Q: The target is a Gene product 88 domain-containing protein from Actinomycetes.

Target sequence: MTDTKSGTRRWLLTQNRQLRQEGIFNWPLPAFAGRLEDGRTYNTCPEAGACARLCYARTGTYRFRNVLDAHERNLKMILDTLDEWEQQMSEELRHKRYQGKWIRLHDSGDFFSNDYLAAWLRIMRSAPDGVRFYCYTKAVSRFRQLVEPDPPKNFLWCYSLGGTEDHMLDLESERHAEVFHNVEALEAAGYSDQTESDLLAVLGPERVGIPANPIKHLLKRQGLETFGSLQRKMDAEREARKQRATKKAEAFPVPTPPG

Starting nanobody, numbered sequentially like the target: QVQLVESGGGLVQPGGSLRLSCAASGFTDEIIFETWVRQAPGKGPEWIATIFDDGEMFYDDSTKGRFTISRDNAKNTLYLQMTSLKPEDTALYYCAKKIIRTNTGRRRPKDYRGPGTQVTVSS

Predicted starting complex, target first:
């Protein structure tokens, strides 16, 4: 017979006041690139593009060290003990507290590897009835490969613009999120404003509009552009540089050493 | 071919009621959920309610208590019962379905919507 020790259980999934009101739990990772205490570097959103330049480069990670520590602990579980974490998460989701609730993956970070996404898909397929999952993601090719062939019925997703794989999306037919400089702009473009409920990522209209963070220097840098339009500009500039480099290499080829 | 057709819109006085219908045909794929959305001129689309295949329902707070989503599987029809209508409810109302579409060896979620039915609330 096993005694209940403290009556306090450490949960993997977390919740703030706003998410609790909507019946949403969260599994966060550290955002984008960083370094663990043990010296390893990481990137939890390898497909980030314009979005990283506007958000990540301006936050001082030291201002949020306690939050970052918690997120890095989550990442270490994934990197070092994936199978044990998978089992632990699967068992946690059987608890009655998650019945009729949503699990958000991720409010920071993304599905950064095939093994990690595959583990989540197994968890979703084995989850009890009434537990649902949703996400924003920039990992279009990974979702095309691992999710779209046989998506779990309890998993919904929204593609988030501002990533290096944006060009793979059909914006006329696929659910996507776009970051506009303000609400008036997103409405004028026919997007629905999703700031009032996190579930509108996947339950509302398929064109998800998000107004940019009201940080003056980020707003000035973004101007009137969207994350998607900035990404298209970055893609065009990258392609132009590749074309110039190819022409230079063809004009000045490296000599082949004599045989 | 798949088709969604809304009906039941029209002109109604404030405080009145309407029942919108969305008849579905040609859907043989697995359905994830069905939803109602509205859009007023010059405004972005606004989510109203969603019903999942297991019957669980979710509502936007602004219309909760006045609008009710329901489904009749025998008639393959989705309903929106609207009561206590206000002028700000004036909009084009359309239904949508999210399905898992099988397209030659691929199963992808796909959203379909109908053309909508106009609801005008005016005194």
């Amino acid at each position: 017979m096993t005694d209940t020790k403290s009556g306090t259980r450490r949960w993997l999934l977390t919740q703030n006041r706003q998410l609790r009101q909507e019946g949403i739990f969260n599994w966060p990772l550290p955002a984008f690139a960083g370094r663990l205490e043990d010296g390893r570097t990481y990137n939890t959103c390898p497909e980030a593009g314009a979005c990283a330049r506007l958000c990540y480069a301006r936050t001082g990670t030291y201002r949020f060290r306690n939050v970052l520590d918690a997120h890095e602990r989550n990442l270490k579980m994934i990197l070092d003990t994936l199978d044990e974490w998978e089992q632990q998460m699967s068992e946690e989701l059987r608890h009655k507290r998650y019945q009729g609730k949503w699990i958000r993956l991720h409010d920071s970070g993304d599905f950064f590897s095939n093994d990690y996404l595959a583990a989540w898909l197994r968890i979703m397929r084995s989850a009890p009835d009434g537990v649902r999952f949703y996400c924003y993601t920039k990992a279009v090719s990974r979702f095309r490969q691992l999710v779209e062939p046989d998506p779990p019925k309890n998993f919904l997703w929204c593609y988030s613009l501002g990533g290096t794989e944006d060009h793979m999306l059909d914006l006329e037919s696929e659910r996507h999120a776009e970051v506009f400089h303000n609400v008036e702009a997103l409405e004028a473009a026919g997007y629905s404003d999703q700031t009032e409920s996190d579930l509108l990522a996947v339950l509302g209209p398929e064109r998800v509009g998000i107004p940019a963070n009201p940080i003056k220097h980020l707003l000035k840098r973004q101007g009137l552009e969207t994350f998607g339009s900035l990404q298209r500009k970055m893609d065009a500039e990258r392609e132009a540089r590749k074309q110039r480099a190819t022409k230079k290499a063809e004009a000045f080829p490296v000599p082949t050493p004599p045989g | 071919q798949v088709q969604l057709v809304e009906s039941g819109g029209g002109l109604v006085q404030p405080g009145g009621s309407l029942r919108l219908s969305c008849a579905a045909s040609g859907f043989t794929d697995e359905i994830i959920f069905e939803t109602w959305v509205r859009q007023a001129p010059g405004k972005g689309p606004e989510w109203i309610a969603t019903i999942f295949d297991d019957g669980e329902m979710f509502y936007d707070d602004s219309t909760k208590g006045r609008f009710t989503i329901s489904r009749d599987n025998a008639k393959n029809t989705l309903y929106l019962q609207m009561t206590s209508l206000k002028p700000e409810d004036t909009a084009l109302y359309y239904c949508a379905k999210k399905i898992i579409r099988t397209n030659t060896g691929r199963r992808r979620p796909k959203d379909y919507r109908g053309p909508g039915t106009q609801v005008t609330v005016s005194s």

A: Every structure and binding effect discussed here is predicted, not measured.

Q: What does D53G+F58Y do to the nanobody?

A: It underperforms badly in silico. In the parent sequence, Asp53 in CDR2 forms a salt bridge with target Lys153, while binder Phe58 rests against target Trp102 and Leu203. Glycine cannot keep that bridge, but the design has no reliable docked structure, and the two mutations cannot be judged separately here.

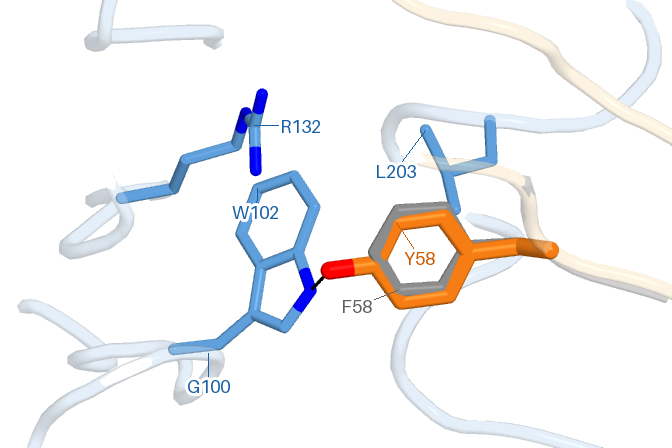
F58Y, with the old side chain gray, the new one orange, and target residues including Trp102, Arg132 and Leu203 blue. Each close-up shows one of several predicted models, with close polar atoms joined by dashes; a bond that most other predictions lack is treated as absent in the text.

Q: How about F52Y+R107G?

A: This pair is expected to reduce affinity sharply. Binder Phe52 sits among target Trp102, Arg132, Leu156 and Leu203, whereas Arg107 in CDR3 only grazes the target stretch from Glu148 to Pro151. A hydroxyl may suit the largely nonpolar site poorly, or glycine may loosen the loop. No dependable binding mode emerges to settle it.

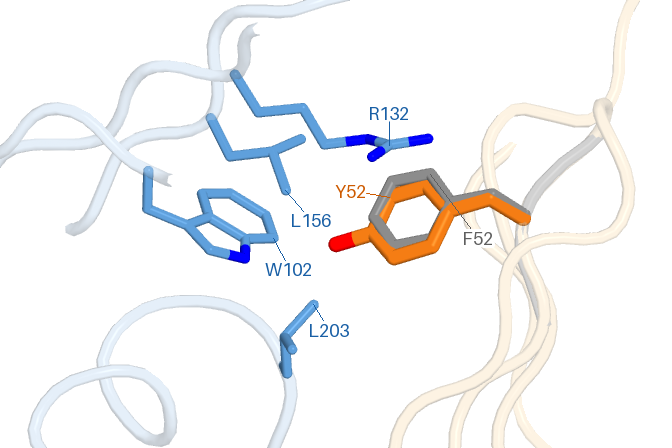
F52Y laid onto the parent pose, beside target Trp102, Arg132, Leu156 and Leu203.

Q: And E30Q+F33W, in CDR1?

A: The design is predicted to destabilize the complex greatly. Binder Glu30 pairs with target Lys153, and binder Phe33 lies against target Leu156 and Leu203. Glutamine gives up the charge and tryptophan needs more room. Either could matter, though their contacts cannot be modelled with confidence.

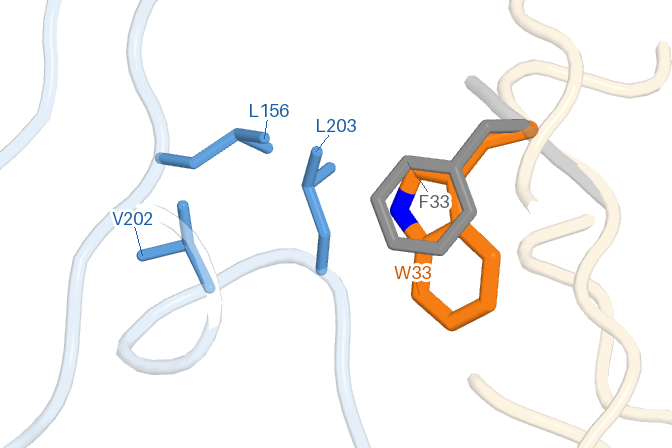
F33W superimposed on the parent pose, with target Leu156, Val202 and Leu203.

Q: What happens with T35I alone?

A: It underperforms the parent sequence by a wide margin in silico. Thr35 in CDR1 only brushes target Leu203, yet with isoleucine the nanobody finds no convincing placement. So light a contact does not explain the loss.

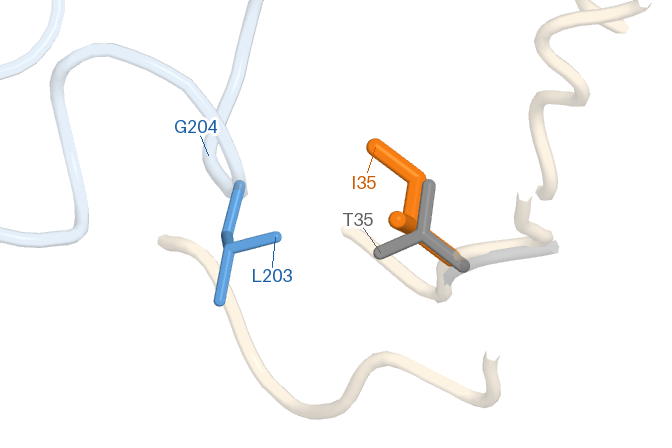
T35I laid onto the parent pose, near target Leu203 and Gly204.

Q: And in the combination T35I+F52E?

A: Affinity is again expected to fall steeply. Glutamate replaces a binder ring that touches target Trp102, Leu156 and Leu203, plausibly a poor trade even with target Arg132 nearby. The new contacts are uncertain, however, and T35I is already damaging alone.

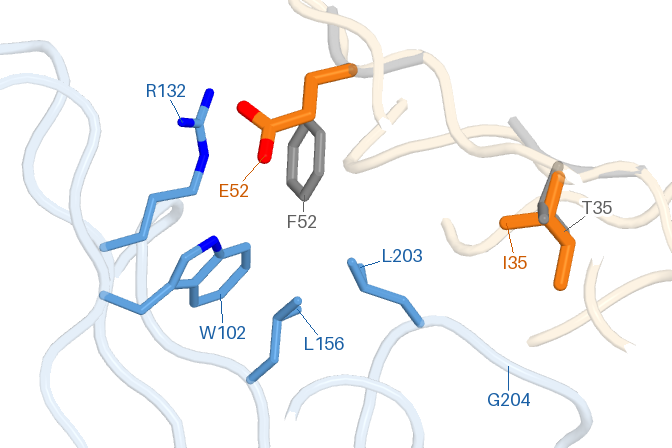
T35I+F52E overlaid on the parent pose, with target Trp102, Arg132, Leu156 and Leu203.

Q: What about R107Y+R108H, in CDR3?

A: The prediction is a strongly destabilized complex. Binder Arg108 forms a salt bridge with target Glu148 while lying against the like-charged target Arg144. The design, which cannot be docked reliably, removes two positive charges near target Glu148 and Asp150, perhaps weakening attraction to that acidic stretch.

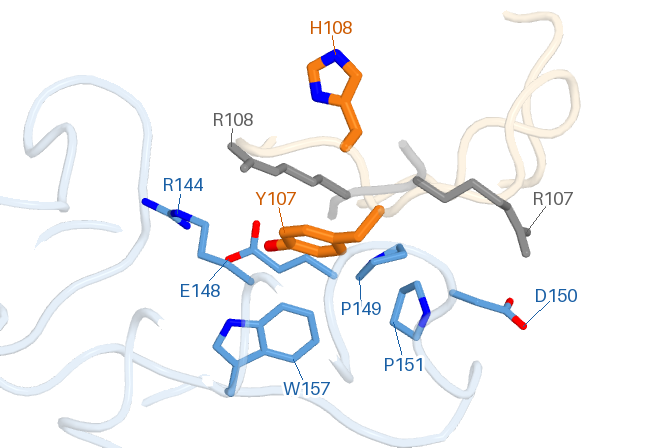
R107Y+R108H beside target Arg144, Glu148, Asp150 and Trp157.

Q: How does F52N+R108Q fare?

A: It underperforms in silico, though less severely than the preceding designs. Asparagine probably cannot cover target Trp102, Leu156 and Leu203 as binder Phe52 does, and glutamine cannot form a salt bridge with target Glu148. Without a trustworthy pose, the share of each is unknown.

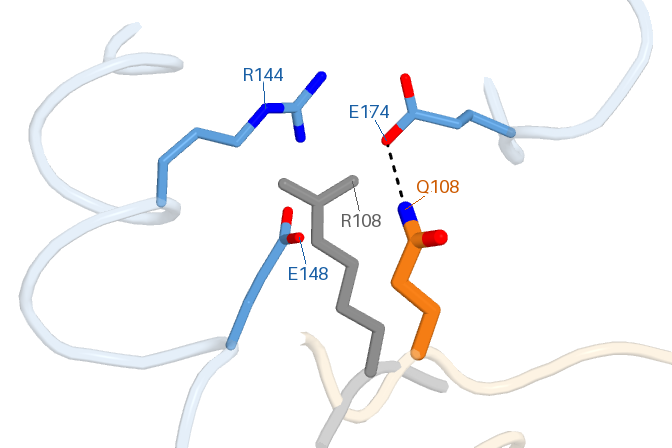
R108Q with target Arg144, Glu148 and Glu174.

Q: What comes of D54Y+F58E?

A: These mutations are expected to reduce affinity greatly. One removes the salt bridge from binder Asp54 to target Arg132, and the other puts a charge where binder Phe58 meets target Trp102 and Leu203. Both look chemically unfavorable, but the bound arrangement is unresolved.

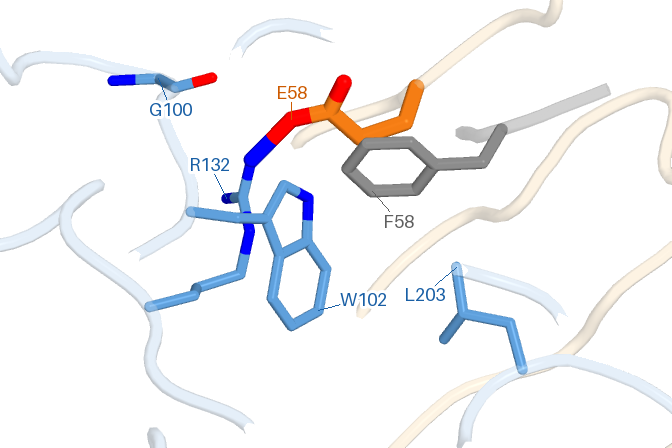
F58E beside target Trp102, Arg132 and Leu203.

Q: And R108Y by itself?

A: It performs about the same in silico, so the parent sequence stays. Binder Tyr108 only skims target Glu148, losing the salt bridge but also the like-charge encounter with target Arg144. Binder Arg106 now pairs with that glutamate, which may compensate.

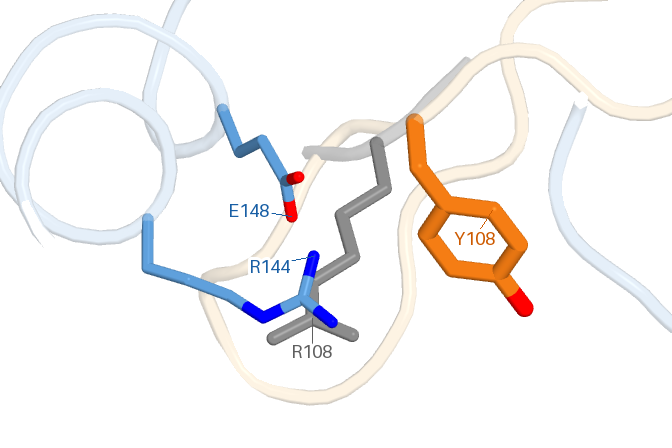
R108Y with target Arg144 and Glu148.

Q: What does F58Y+P109Q do?

A: It is expected to enhance affinity, and it becomes the parent sequence. Binder Tyr58 keeps the ring contacts with target Trp102 and Leu203, adds a hydrogen bond to that tryptophan and reaches target Leu199. In CDR3, Gln109 retains proline's contact with target Trp157, touches target Pro151 and hydrogen-bonds to the backbone of target Phe155, which a proline side chain cannot do.

Nearby, binder Ile100 gains contact with target Lys153, and binder Arg107 settles against target Asp150 while making a backbone-to-backbone hydrogen bond with target Pro149. CDR3 appears better seated, although this design alone cannot assign the credit.

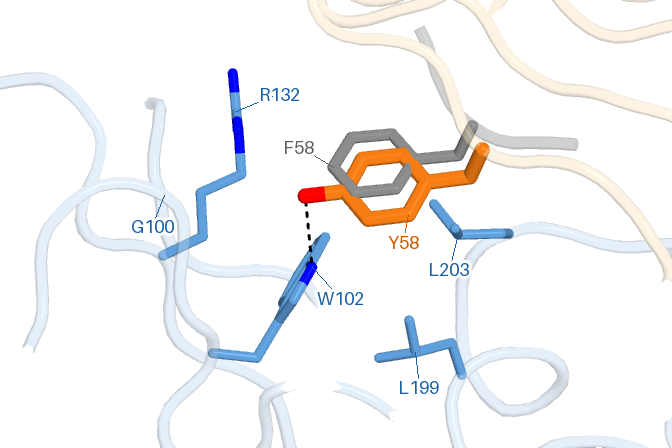
F58Y among target Trp102, Arg132, Leu199 and Leu203.

Q: From that parent sequence, what about R107H+Q109V?

A: It is predicted to destabilize the complex severely. Binder His107 loses the backbone bond to target Pro149 and arginine's salt bridge with target Asp150, leaving only glancing contacts. Binder Val109 still touches target Pro151 and Trp157, but has no amide to bond with target Phe155. Together these losses suggest that polar contacts help anchor the loop.

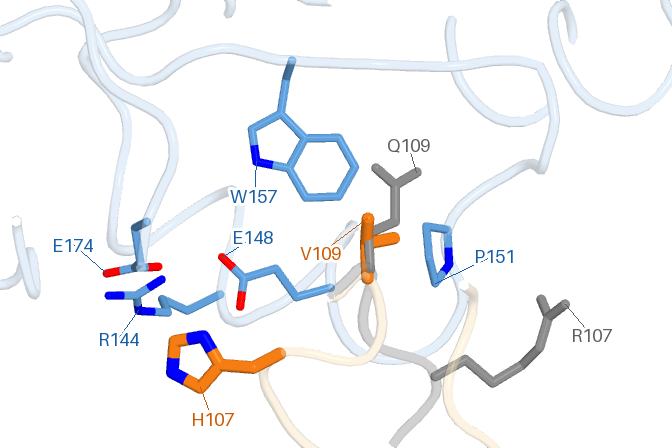
R107H+Q109V, with the parent binder laid onto the new pose, near target Glu148, Pro151 and Trp157.

Q: How does K98F compare?

A: It underperforms heavily in silico. Lys98 in CDR3 lies against target Leu156 and near the positive target Arg175. Phenylalanine would remove that repulsion, yet no credible complex results. Perhaps a rigid ring cannot fit where the flexible lysine does.

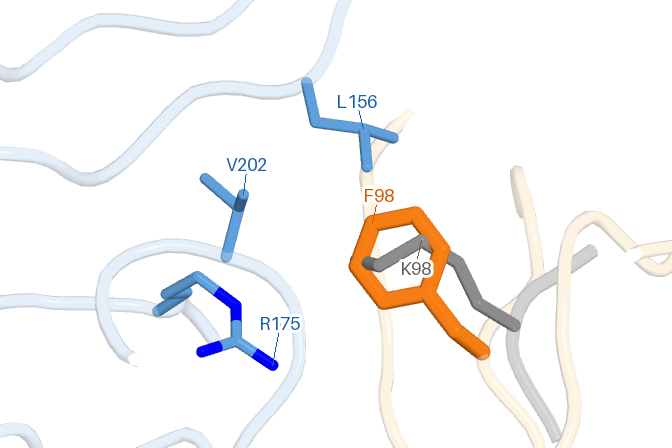
K98F with target Leu156, Arg175 and Val202.

Q: And F33H+Y58S?

A: A large reduction in affinity is expected. Binder His33 keeps target Leu203 but loses Leu156, and binder Ser58 makes no lasting contact where tyrosine meets target Trp102, Leu199 and Leu203. Binder Ile100 also leaves target Lys153. Thinner coverage of the hydrophobic patch is a likely cause, with both mutations implicated.

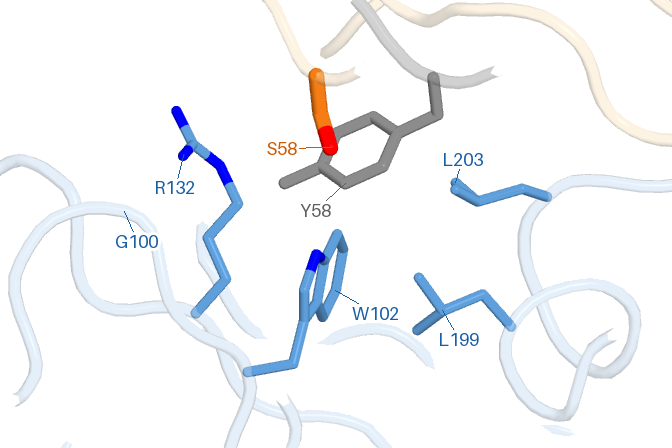
Y58S beside target Trp102, Leu199 and Leu203.

Q: What is the result for D53Q+Y58F?

A: It is predicted to destabilize the complex. Binder Gln53 loses the salt bridge with target Lys153 and finds no steady partner, and binder Ile100 loses contact with the same lysine. Binder Phe58 still covers target Trp102 and Leu203, but lacks the hydrogen bond and the reach to target Leu199.

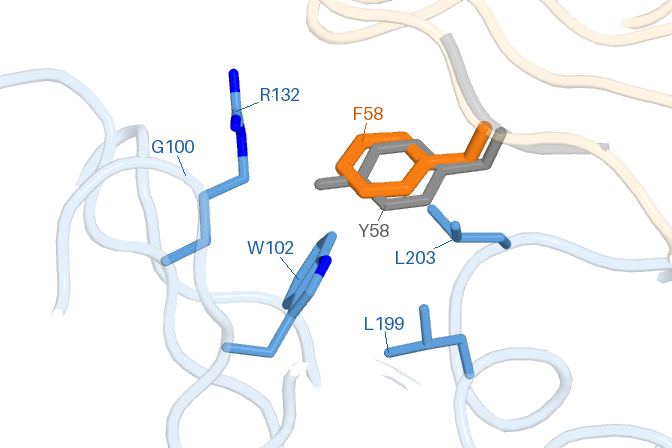
Y58F with target Trp102, Arg132, Leu199 and Leu203.

Q: And Y58F on its own?

A: Predicted affinity is essentially unchanged, and the parent sequence keeps Tyr58. The hydrogen bond to target Trp102 and the contact with target Leu199 disappear again, so they seem dispensable while the ring remains. This points to D53Q as the liability in the previous design, and to P109Q as the main source of the earlier gain.

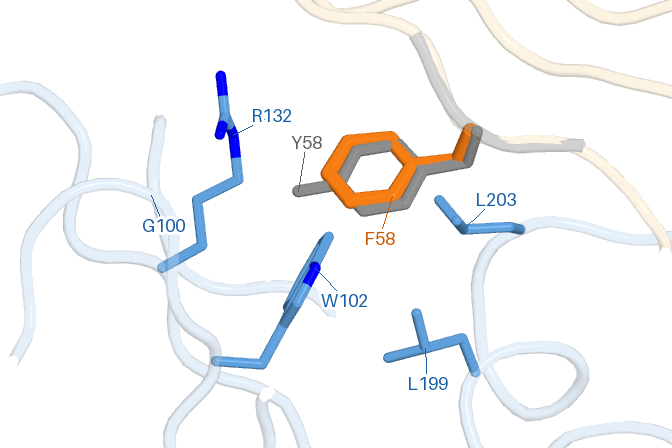
Y58F near target Gly100, Trp102, Leu199 and Leu203.

Q: What does D111S do?

A: It outperforms the parent sequence in silico and is carried forward. Asp111 in CDR3 forms a salt bridge with target Arg175 but sits close to the negative target Glu206. Serine gives up the bridge and hydrogen-bonds to that glutamate instead. Replacing a repulsion with a hydrogen bond apparently outweighs the lost ion pair.

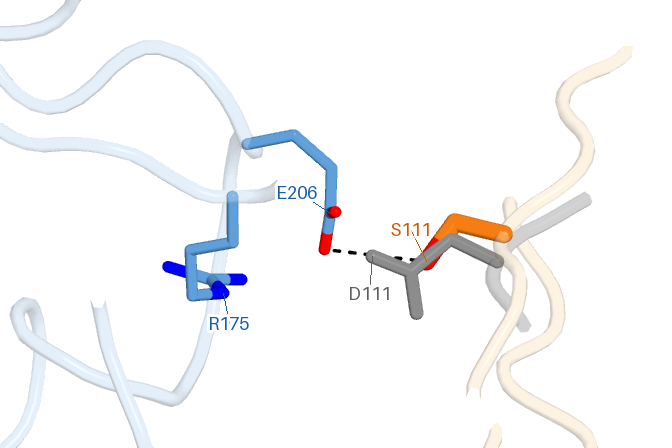
D111S with target Arg175 and Glu206.

Q: How about K98F+R107Y on that background?

A: The pair is expected to reduce affinity drastically. In this parent sequence, binder Lys98 touches target Leu156 and pairs with target Glu206, while binder Arg107 pairs with target Asp150. Aromatic rings can keep neither salt bridge, and the design has no well-defined pose. Since K98F is harmful alone in the earlier background, the effect of R107Y remains unclear.

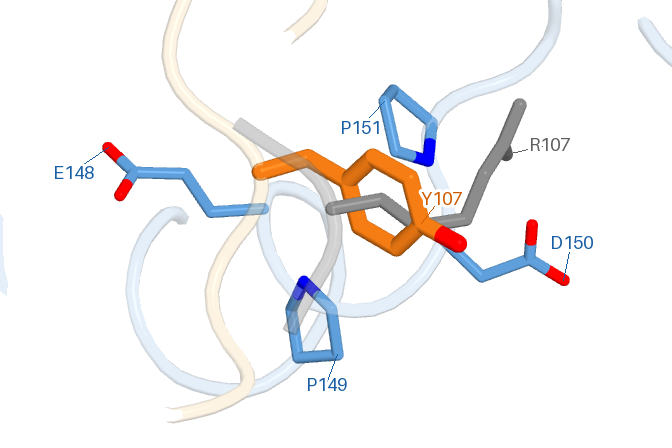
R107Y beside target Glu148, Pro149, Asp150 and Pro151.

Q: Which design is best overall?

A: The one carrying F58Y+P109Q+D111S. It far outperforms the starting nanobody in silico, although its interface is predicted with only moderate confidence.

Final sequence: QVQLVESGGGLVQPGGSLRLSCAASGFTDEIIFETWVRQAPGKGPEWIATIFDDGEMYYDDSTKGRFTISRDNAKNTLYLQMTSLKPEDTALYYCAKKIIRTNTGRRRQKSYRGPGTQVTVSS

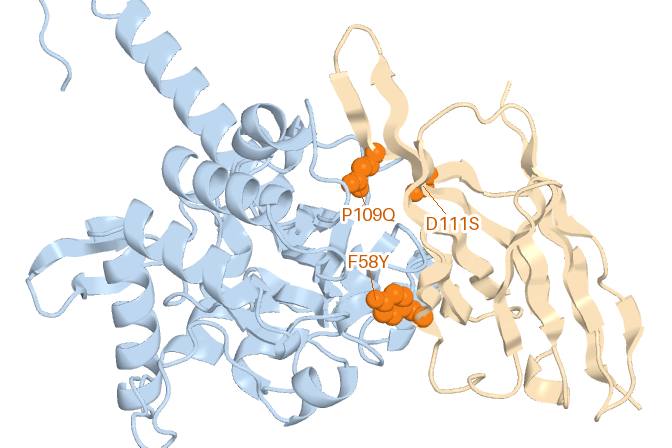
The whole final complex, with the target pale blue, the binder pale orange and side chains that differ from the start as orange spheres.

Q: What does this target want from a binder?

A: The predictions favor aromatic rings at binder positions 33, 52 and 58, covering target Trp102, Leu156 and Leu203. Phenylalanine is retained at the first two, and either phenylalanine or tyrosine serves at 58. Framework Val37, Pro45 and Trp47 extend the modelled contact toward target Leu200 and Pro205, though no mutation tests them.

Around that patch, the models favor matched charges: binder Glu30 and Asp53 for target Lys153, binder Asp54 and Glu56 for target Arg132, and binder Lys98 and Arg107 for target Glu206 and Asp150, respectively. The clearest predicted gains come from neutral polar side chains in CDR3, with Gln109 bonding to the backbone of target Phe155 and Ser111 to target Glu206. Binder position 108 tolerates tyrosine.

On the binder, the predictions argue against isoleucine at 35, phenylalanine at 98, aspartate at 111 and losing the acid at 53. Swapping the central rings for small or charged side chains also looks unfavorable, though that evidence comes only from paired mutations.